Researcher: What surface does this nanobody cover on its target, a bacterial DUF4258 domain-containing protein?

Target: MNMLGEIRRKILRRKYEFSKHAVDQSIVRDISIAEVEEAISGGGEIIEDYPDDKYGPSCLILGFTNAGRPLHLQCSYPSRTLIKIITLYEPDMDIWADFRIRKQDQRGK

Starting nanobody: QVQLVETGGGLVQPGGSLRLSCAASGFSSFSGAYGWARQVPGKGLEWVSYIDDLGNTDYQSSVKGRFTISRDNAKSTVYLQMNSLKPEDTAVYYCARGEGPPSLSDILRFFDYWGQGTQVTVSS

Here is the predicted structure of the unmutated complex.
């Protein structure tokens, strides 16, 4: 099973936890636990990879709620017993084309 | 047209203070993360500070305790208060906007929009 499949399996089996930052973001952005699980169960796509993150490896997953709401979820790699949802948000259309590709190809200027 | 415009740079003596401002315009909202990076003469671009839309902040170790980032959502403006300035702080300072995880070790990779920069010179 690939990394996305392992993450999805763990999230759907409730083998995950929210960071404090992710809890705060979910409240500010009105993103429910149900919407997080919908976004992952509907397929999902890893759109960025962060193997060198200083707080442990993670990736960014694009998914859609049942209502069609796009979400970005930063999830720890599935090597942990519990997936950590590190942050989440609805992608900003000024930054992301098709919710998955950064419009500016120059970063770190 | 999306735009970030930095102001407030200038010449200051060591130990002095400056406040940089970054006005954001043309974006659909002021949401998202903002930050500051600097280009020190003869060196590459390095990040300085960032602030997310919840107000969480982080700083490069060399400026922590001396610099404070803040944002005023009503004015669509980000600030960098720089205290106890040192000659090593001499650089062109750039404002930037992006979206992504707050814990990335290479935070510059998630900044997508950049300003033109403002010069800060710390010299006797």
């Amino acid at each position: 099973m690939n990394m996305l499949g392992e993450i999805r399996r763990k999230i759907l089996r409730r083998k995950y936890e929210f960071s404090k930052h992710a809890v705060d973001q979910s409240i500010v952005r009105d993103i429910s636990i149900a919407e997080v699980e919908e976004a992952i169960s509907g397929g999902g796509e890893i759109i960025e990879d962060y193997p060198d993150d200083k707080y442990g490896p993670s990736c960014l997953i694009l998914g859609f709620t049942n209502a069609g709401r796009p979400l970005h979820l930063q999830c720890s790699y599935p090597s942990r017993t519990l997936i950590k949802i590190i942050t989440l948000y609805e992608p900003d259309m000024d930054i992301w084309a098709d919710f998955r590709i950064r419009k500016q190809d120059q970063r770190g200027k | 047209q999306v735009q970030l415009v930095e102001t407030g740079g200038g010449l200051v003596q060591p130990g002095g203070s400056l406040r940089l401002s970054c006005a954001a315009s043309g974006f659909s909202s002021f949401s998202g993360a903002y930050g500051w990076a600097r280009q020190v003469p003869g060196k590459g671009l390095e990040w300085v500070s960032y602030i997310d839309d919840l107000g969480n902040t982080d700083y490069q170790s060399s400026v922590k305790g001396r610099f404070t980032i803040s944002r005023d959502n009503a004015k669509s403006t980000v600030y960098l208060q720089m205290n106890s300035l040192k000659p090593e702080d001499t650089a062109v300072y750039y404002c930037a906007r992006g979206e992504g995880p707050p814990s990335l070790s290479d935070i510059l990779r998630f900044f997508d929009y950049w300003g033109q920069g403002t010069q800060v010179t710390v010299s006797s």

Modeller: It covers a helix, strands and loops that mix aromatic and charged residues, chiefly using its third binding loop, CDR3. Numbering is sequential along each chain, not by antibody convention. All structures and binding outcomes here are computed, not measured.

Researcher: With aspartate in place of the binder's Arg109, is binding tightened or loosened?

Modeller: Loosened, the prediction suggests. This CDR3 arginine rests against target Tyr50. The mutant has no reliable placement, so blaming that lost contact is only an inference. Arginine stays.

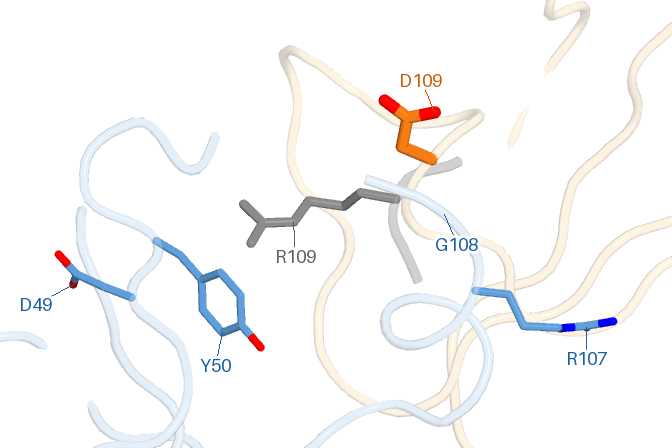
Aspartate (orange) in place of binder Arg109 (gray), with target Asp49, Tyr50 and Arg107 (blue). The close-ups each come from a single predicted structure, whose polar contacts are dashed; the text counts only contacts that most of the models share.

Researcher: Is asparagine in place of the same Arg109 tolerated without loss of affinity?

Modeller: No, predicted affinity falls sharply, and the starting design stands. The binding arrangement is again uncertain. Asparagine is neutral, so negative charge alone cannot explain both results; perhaps neither short polar group replaces arginine's contact with target Tyr50.

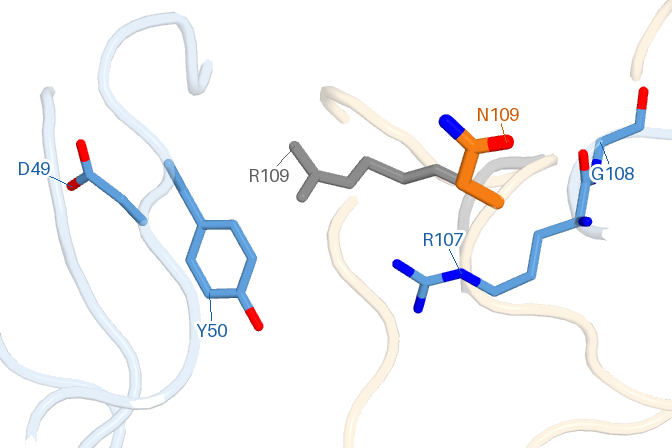
Asparagine in place of binder Arg109, overlaid on the earlier pose, with target Asp49, Tyr50 and Arg107.

Researcher: What happens to affinity with aspartate in place of the binder's Leu54, alanine in place of Ser105, leucine in place of Phe110 and methionine in place of Phe111?

Modeller: It is predicted to drop steeply, so none is kept. Beforehand, Leu54 in CDR2 lies against target Asp24, Gln25 and Val28, Ser105 meets target Lys54, and the phenylalanines only graze the target. Aspartate beside target Asp24 could be repelled, but this mutant cannot be placed dependably and no substitution is isolated.

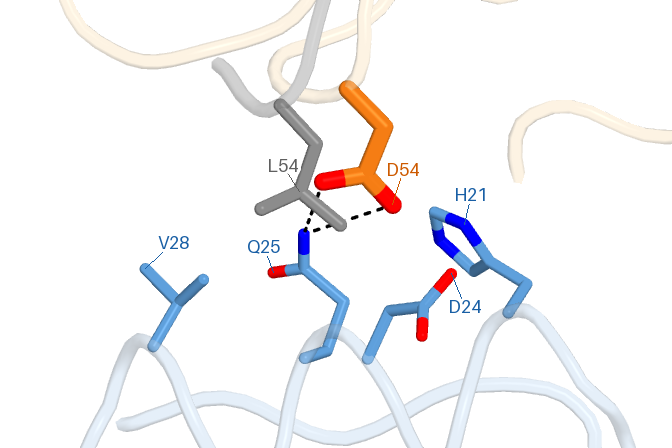
Aspartate in place of binder Leu54, with target Asp24, Gln25 and Val28.

Researcher: Does glutamine in place of the binder's Glu99 tighten or loosen binding?

Modeller: It tightens modelled binding greatly, making this the best design so far. The CDR3 glutamate hydrogen-bonds to target Trp96, Arg102 and the Asp92 backbone, but holds its negative charge near Asp92's. Glutamine keeps those bonds, adds one to the target's Glu90 backbone and meets Pro91. It probably removes repulsion while supplying a hydrogen-bond donor, outweighing binder Pro102's lost contact with target His21 and Thr87.

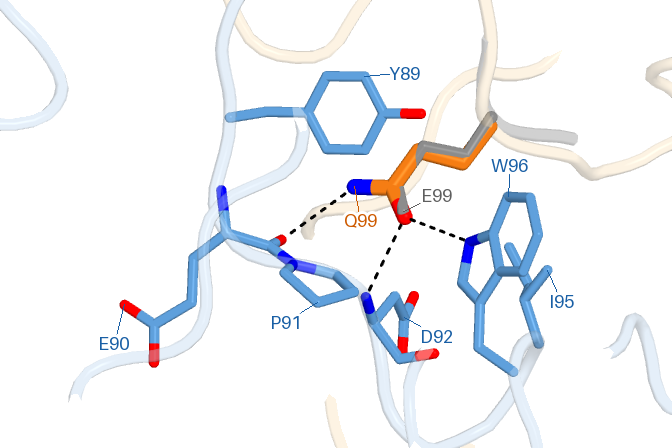
Glutamine in place of binder Glu99, with target Glu90, Asp92 and Trp96.

Researcher: Does the binder tolerate threonine in place of both Ala33 and Pro102, proline in place of Arg109 and serine in place of Asp112?

Modeller: Yes, predicted affinity even improves, and all are carried forward. Thr102 hydrogen-bonds to target His21. Pro109 trades contact with target Tyr50 for a backbone bond to Gln104. Ser112 gives up a salt bridge to target Arg102 but bonds to the backbone of Lys103 and Asp105. Binder position 33, in CDR1, makes no consistent contact either way. Binder Ser31 and Phe110 also gain bonds to target Asp92 and Arg102, respectively. CDR3 may fit the target's backbone better, but the credit belongs to the group.

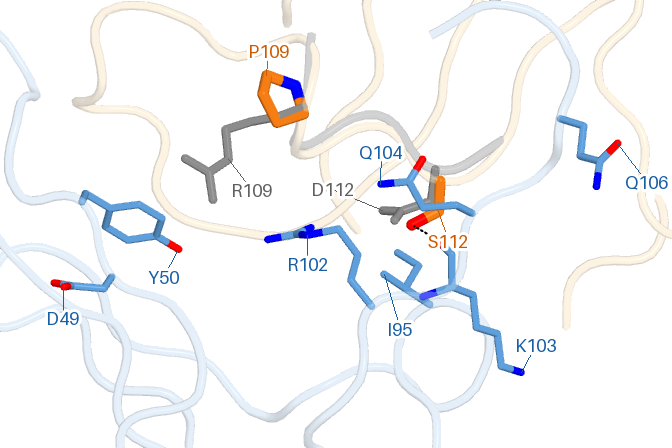
Serine in place of binder Asp112 and proline in place of Arg109, with target Tyr50, Arg102, Lys103 and Gln104.

Researcher: What does glycine in place of the binder's Ser105 do to affinity?

Modeller: Nothing meaningful in the prediction, so serine stays. Its hydrogen bonds to target Asp53 disappear, as does binder Pro109's bond to target Gln104. Such bonds may be worth little when water can replace them.

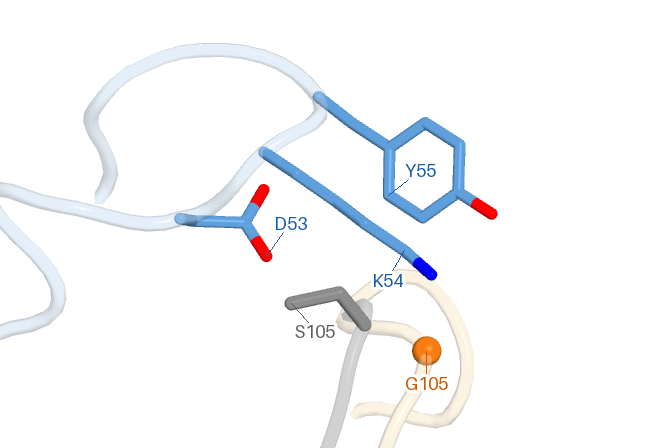
Glycine in place of binder Ser105, with target Asp53, Lys54 and Tyr55.

Researcher: Is binding tighter or looser with tyrosine in place of the binder's Gln99, arginine in place of Pro109 and aspartate in place of both Leu108 and Ser112?

Modeller: Far looser, as modelled, so these are dropped. The binder shifts: Tyr99 leaves glutamine's hydrogen-bond network for target His21, Arg29 and Thr87, Asp112 loses serine's backbone bonds, and binder Phe27 and Ser28 release target Asp94. Asp108 stays peripheral, while Arg109 gains a salt bridge to target Asp53. Tyrosine may be too bulky for glutamine's site, though its effect is not isolated.

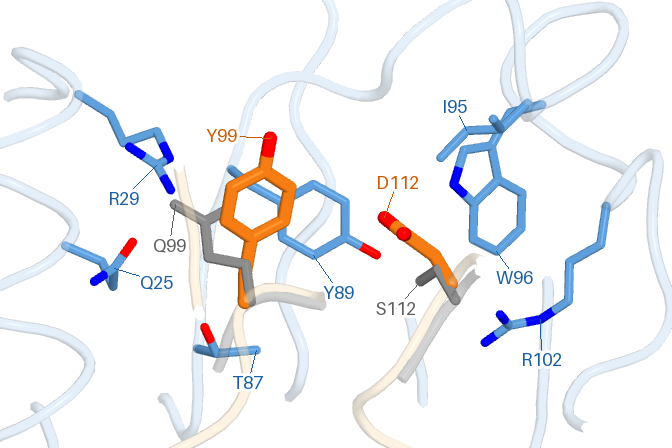
Tyrosine in place of binder Gln99 and aspartate in place of Ser112, with the old binder overlaid on the new pose and target Arg29, Tyr89 and Trp96.

Researcher: Is valine in place of the binder's Leu104 tolerated?

Modeller: Yes, with computed affinity essentially unchanged, and leucine remains. Leucine touches target Tyr50 and Asp53, whereas the shorter valine retains only Asp53. Binder Ser103 and Pro109 also lose hydrogen bonds, apparently at little cost.

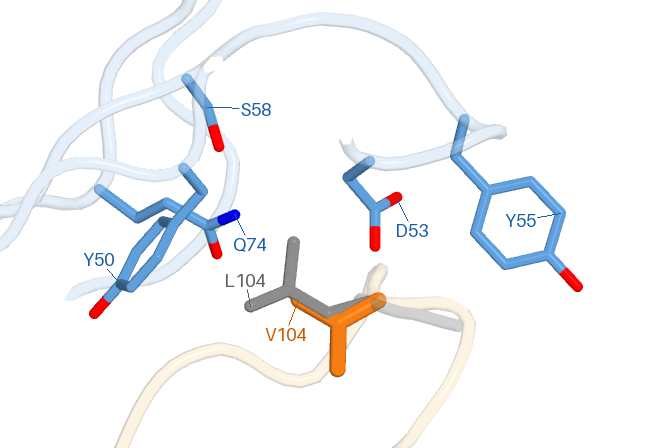
Valine in place of binder Leu104, with target Tyr50, Asp53 and Gln74.

Researcher: How does aspartate in place of the binder's Leu108 affect affinity?

Modeller: It lowers predicted affinity, so leucine is retained. Neither residue makes much contact, but binder Ser103 loses its bond to target Gln74, and binder Leu104 and Ser105 lose interactions with target Asp53. The charge may unsettle this stretch of CDR3 indirectly.

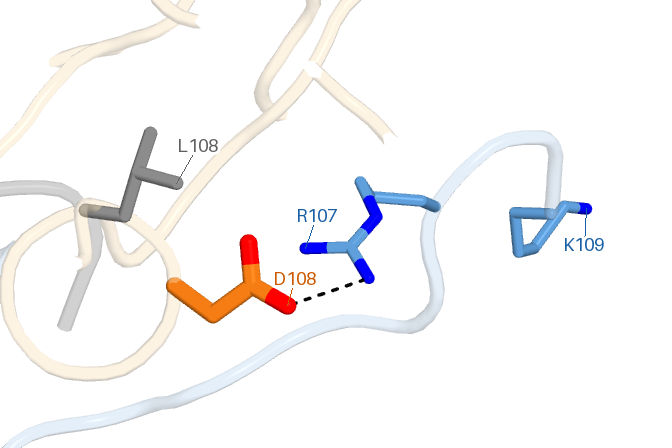
Aspartate in place of binder Leu108, with target Arg107 and Lys109.

Researcher: With isoleucine in place of the binder's Phe110, is binding tightened or loosened?

Modeller: Tightened, according to the prediction, and this becomes the best design so far. Isoleucine gives up the ring's packing against target Tyr50 and Arg102 but keeps the backbone bond to Arg102. Binder Pro109 switches its bond from target Gln104 to Arg102, and binder Ser112 and Tyr113 reach target Ile95. The smaller side chain may let its neighbours settle closer.

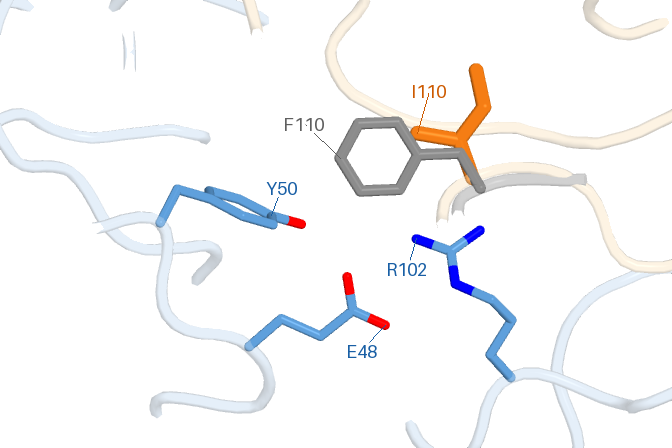
Isoleucine in place of binder Phe110, with target Glu48, Tyr50 and Arg102.

Researcher: Can the binder take leucine in place of Pro101 without losing affinity?

Modeller: No, affinity is expected to fall, so proline stays. Leucine keeps the contacts with target Tyr50 and Gln74 and adds Leu60, so contacts don't explain the loss. Proline's rigidity may help shape CDR3.

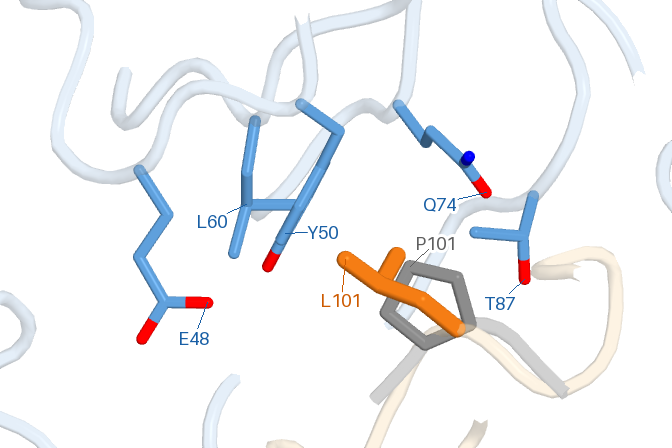
Leucine in place of binder Pro101, with target Tyr50, Leu60 and Gln74.

Researcher: What do threonine in place of the binder's Leu54, alanine in place of Pro101, histidine in place of Ser103 and tryptophan in place of Leu104 do to affinity?

Modeller: They lower modelled affinity greatly and are discarded. Thr54 hydrogen-bonds to target Gln25 but loses Arg29, and Trp104 leaves target Tyr50 and Asp53 for Lys54. Ala101 keeps proline's partners, His103 remains marginal, and binder Ser112 loses target Ile95. Poorer packing and a more flexible loop could both contribute.

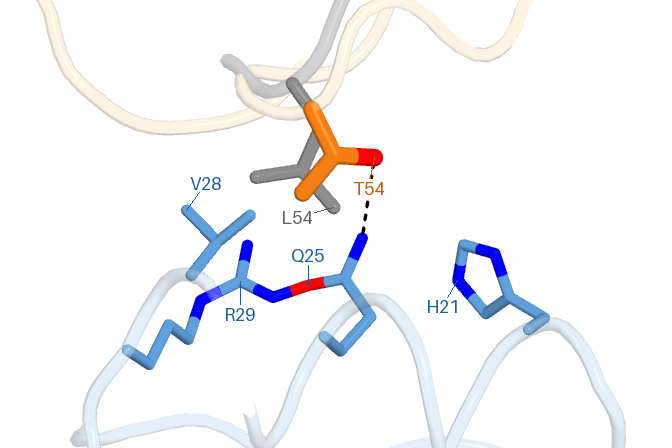
Threonine in place of binder Leu54, with target Gln25, Val28 and Arg29.

Researcher: Does binding tighten or loosen with glutamate in place of the binder's Gln99, proline in place of Thr102, phenylalanine in place of Ile110 and aspartate in place of Ser112?

Modeller: It is predicted to loosen markedly, so these reversions are not kept. No trustworthy arrangement emerges to compare with the hydrogen bonds of Gln99 and Ser112. Renewed repulsion from target Asp92 would fit the earlier result at binder position 99, though the other substitutions may share responsibility.

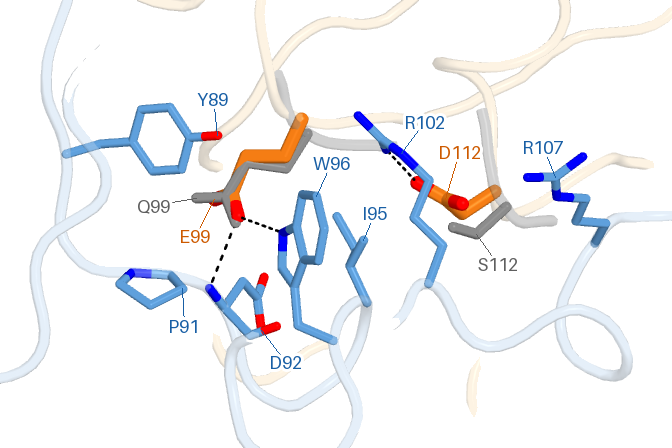
Glutamate in place of binder Gln99 and aspartate in place of Ser112, with target Asp92, Ile95 and Arg102.

Researcher: Is affinity preserved with histidine in place of the binder's Phe27, arginine in place of both Ser29 and Asp52, and phenylalanine in place of Leu104?

Modeller: No, the computed loss is large, and none carries forward. In CDR1, His27 largely loses contact with target Asp94, and Arg29 only skims the surface. Arg52 gains a bond to target His21, and Phe104 keeps leucine's partners. Meanwhile, binder Pro109 releases target Arg102, and binder Ser112 and Tyr113 leave target Ile95, suggesting a wider disturbance with no single identifiable cause.

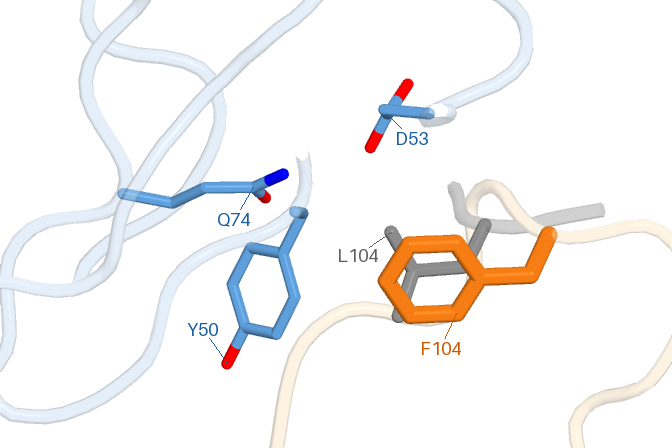
Phenylalanine in place of binder Leu104, with target Tyr50, Asp53 and Gln74.

Researcher: What does lysine in place of the binder's Arg97 do to affinity?

Modeller: Predicted affinity holds steady, and arginine stays. Its salt bridges from the base of CDR3 to target Asp92 and Asp94 vanish, along with binder Ser31's bond to Asp92. The contacts don't explain this tolerance; perhaps a nearby positive charge suffices.

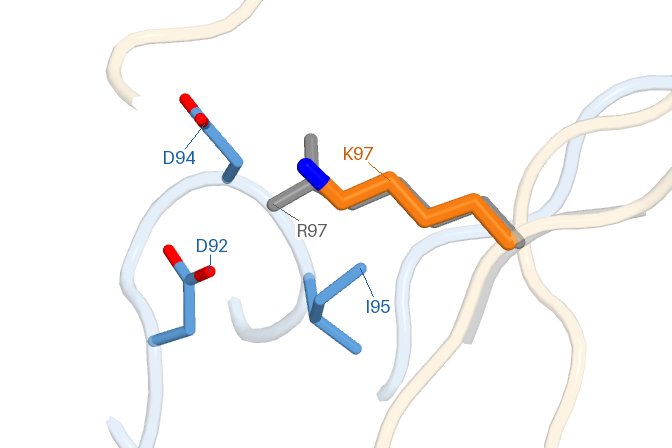
Lysine in place of binder Arg97, with target Asp92, Asp94 and Ile95.

Researcher: With isoleucine in place of the binder's Gly100, is binding tightened or loosened?

Modeller: Greatly loosened in the prediction, so glycine remains. Both residues merely brush the target, but binder Leu104 loses target Asp53 and binder Pro109 loses target Arg102, despite new packing elsewhere. Glycine may permit a backbone shape that branched isoleucine resists.

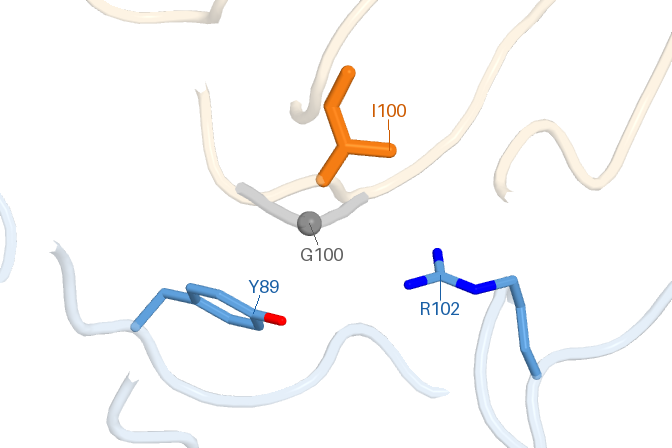
Isoleucine in place of binder Gly100, with target Tyr89 and Arg102.

Researcher: Which design is best overall?

Modeller: The one carrying Thr33, Gln99, Thr102, Pro109, Ile110 and Ser112, predicted to bind far better than the start: QVQLVETGGGLVQPGGSLRLSCAASGFSSFSGTYGWARQVPGKGLEWVSYIDDLGNTDYQSSVKGRFTISRDNAKSTVYLQMNSLKPEDTAVYYCARGQGPTSLSDILPIFSYWGQGTQVTVSS

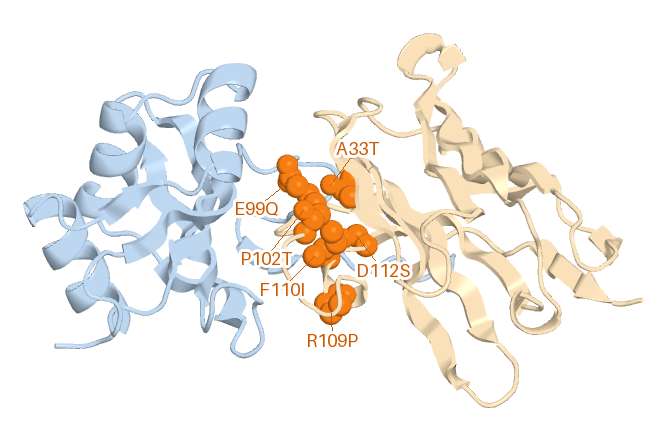
The final complex, with the target pale blue, the binder pale orange and side chains that differ from the start as orange spheres.

Researcher: What does this target want from a binder?

Modeller: The predictions most clearly favor neutral, hydrogen-bonding glutamine at binder position 99, beside target Asp92. They prefer isoleucine to phenylalanine at 110, in a stretch where binder Pro109, Ile110 and Ser112 form backbone-mediated bonds with target Arg102, Lys103 and Asp105. They also favor keeping binder Gly100, Pro101 and Leu108, probably for loop shape.

Around that core, binder Phe27 and Ser28 meet target Asp94, and hydrophobic binder Leu54 covers the target helix, though none is examined alone. Binder position 97 accepts arginine or lysine, 104 leucine or valine, and 105 serine or glycine. The predictions argue against acidic side chains at binder positions 99 and 108, aspartate or asparagine at 109, and added bulk at 100 or 101.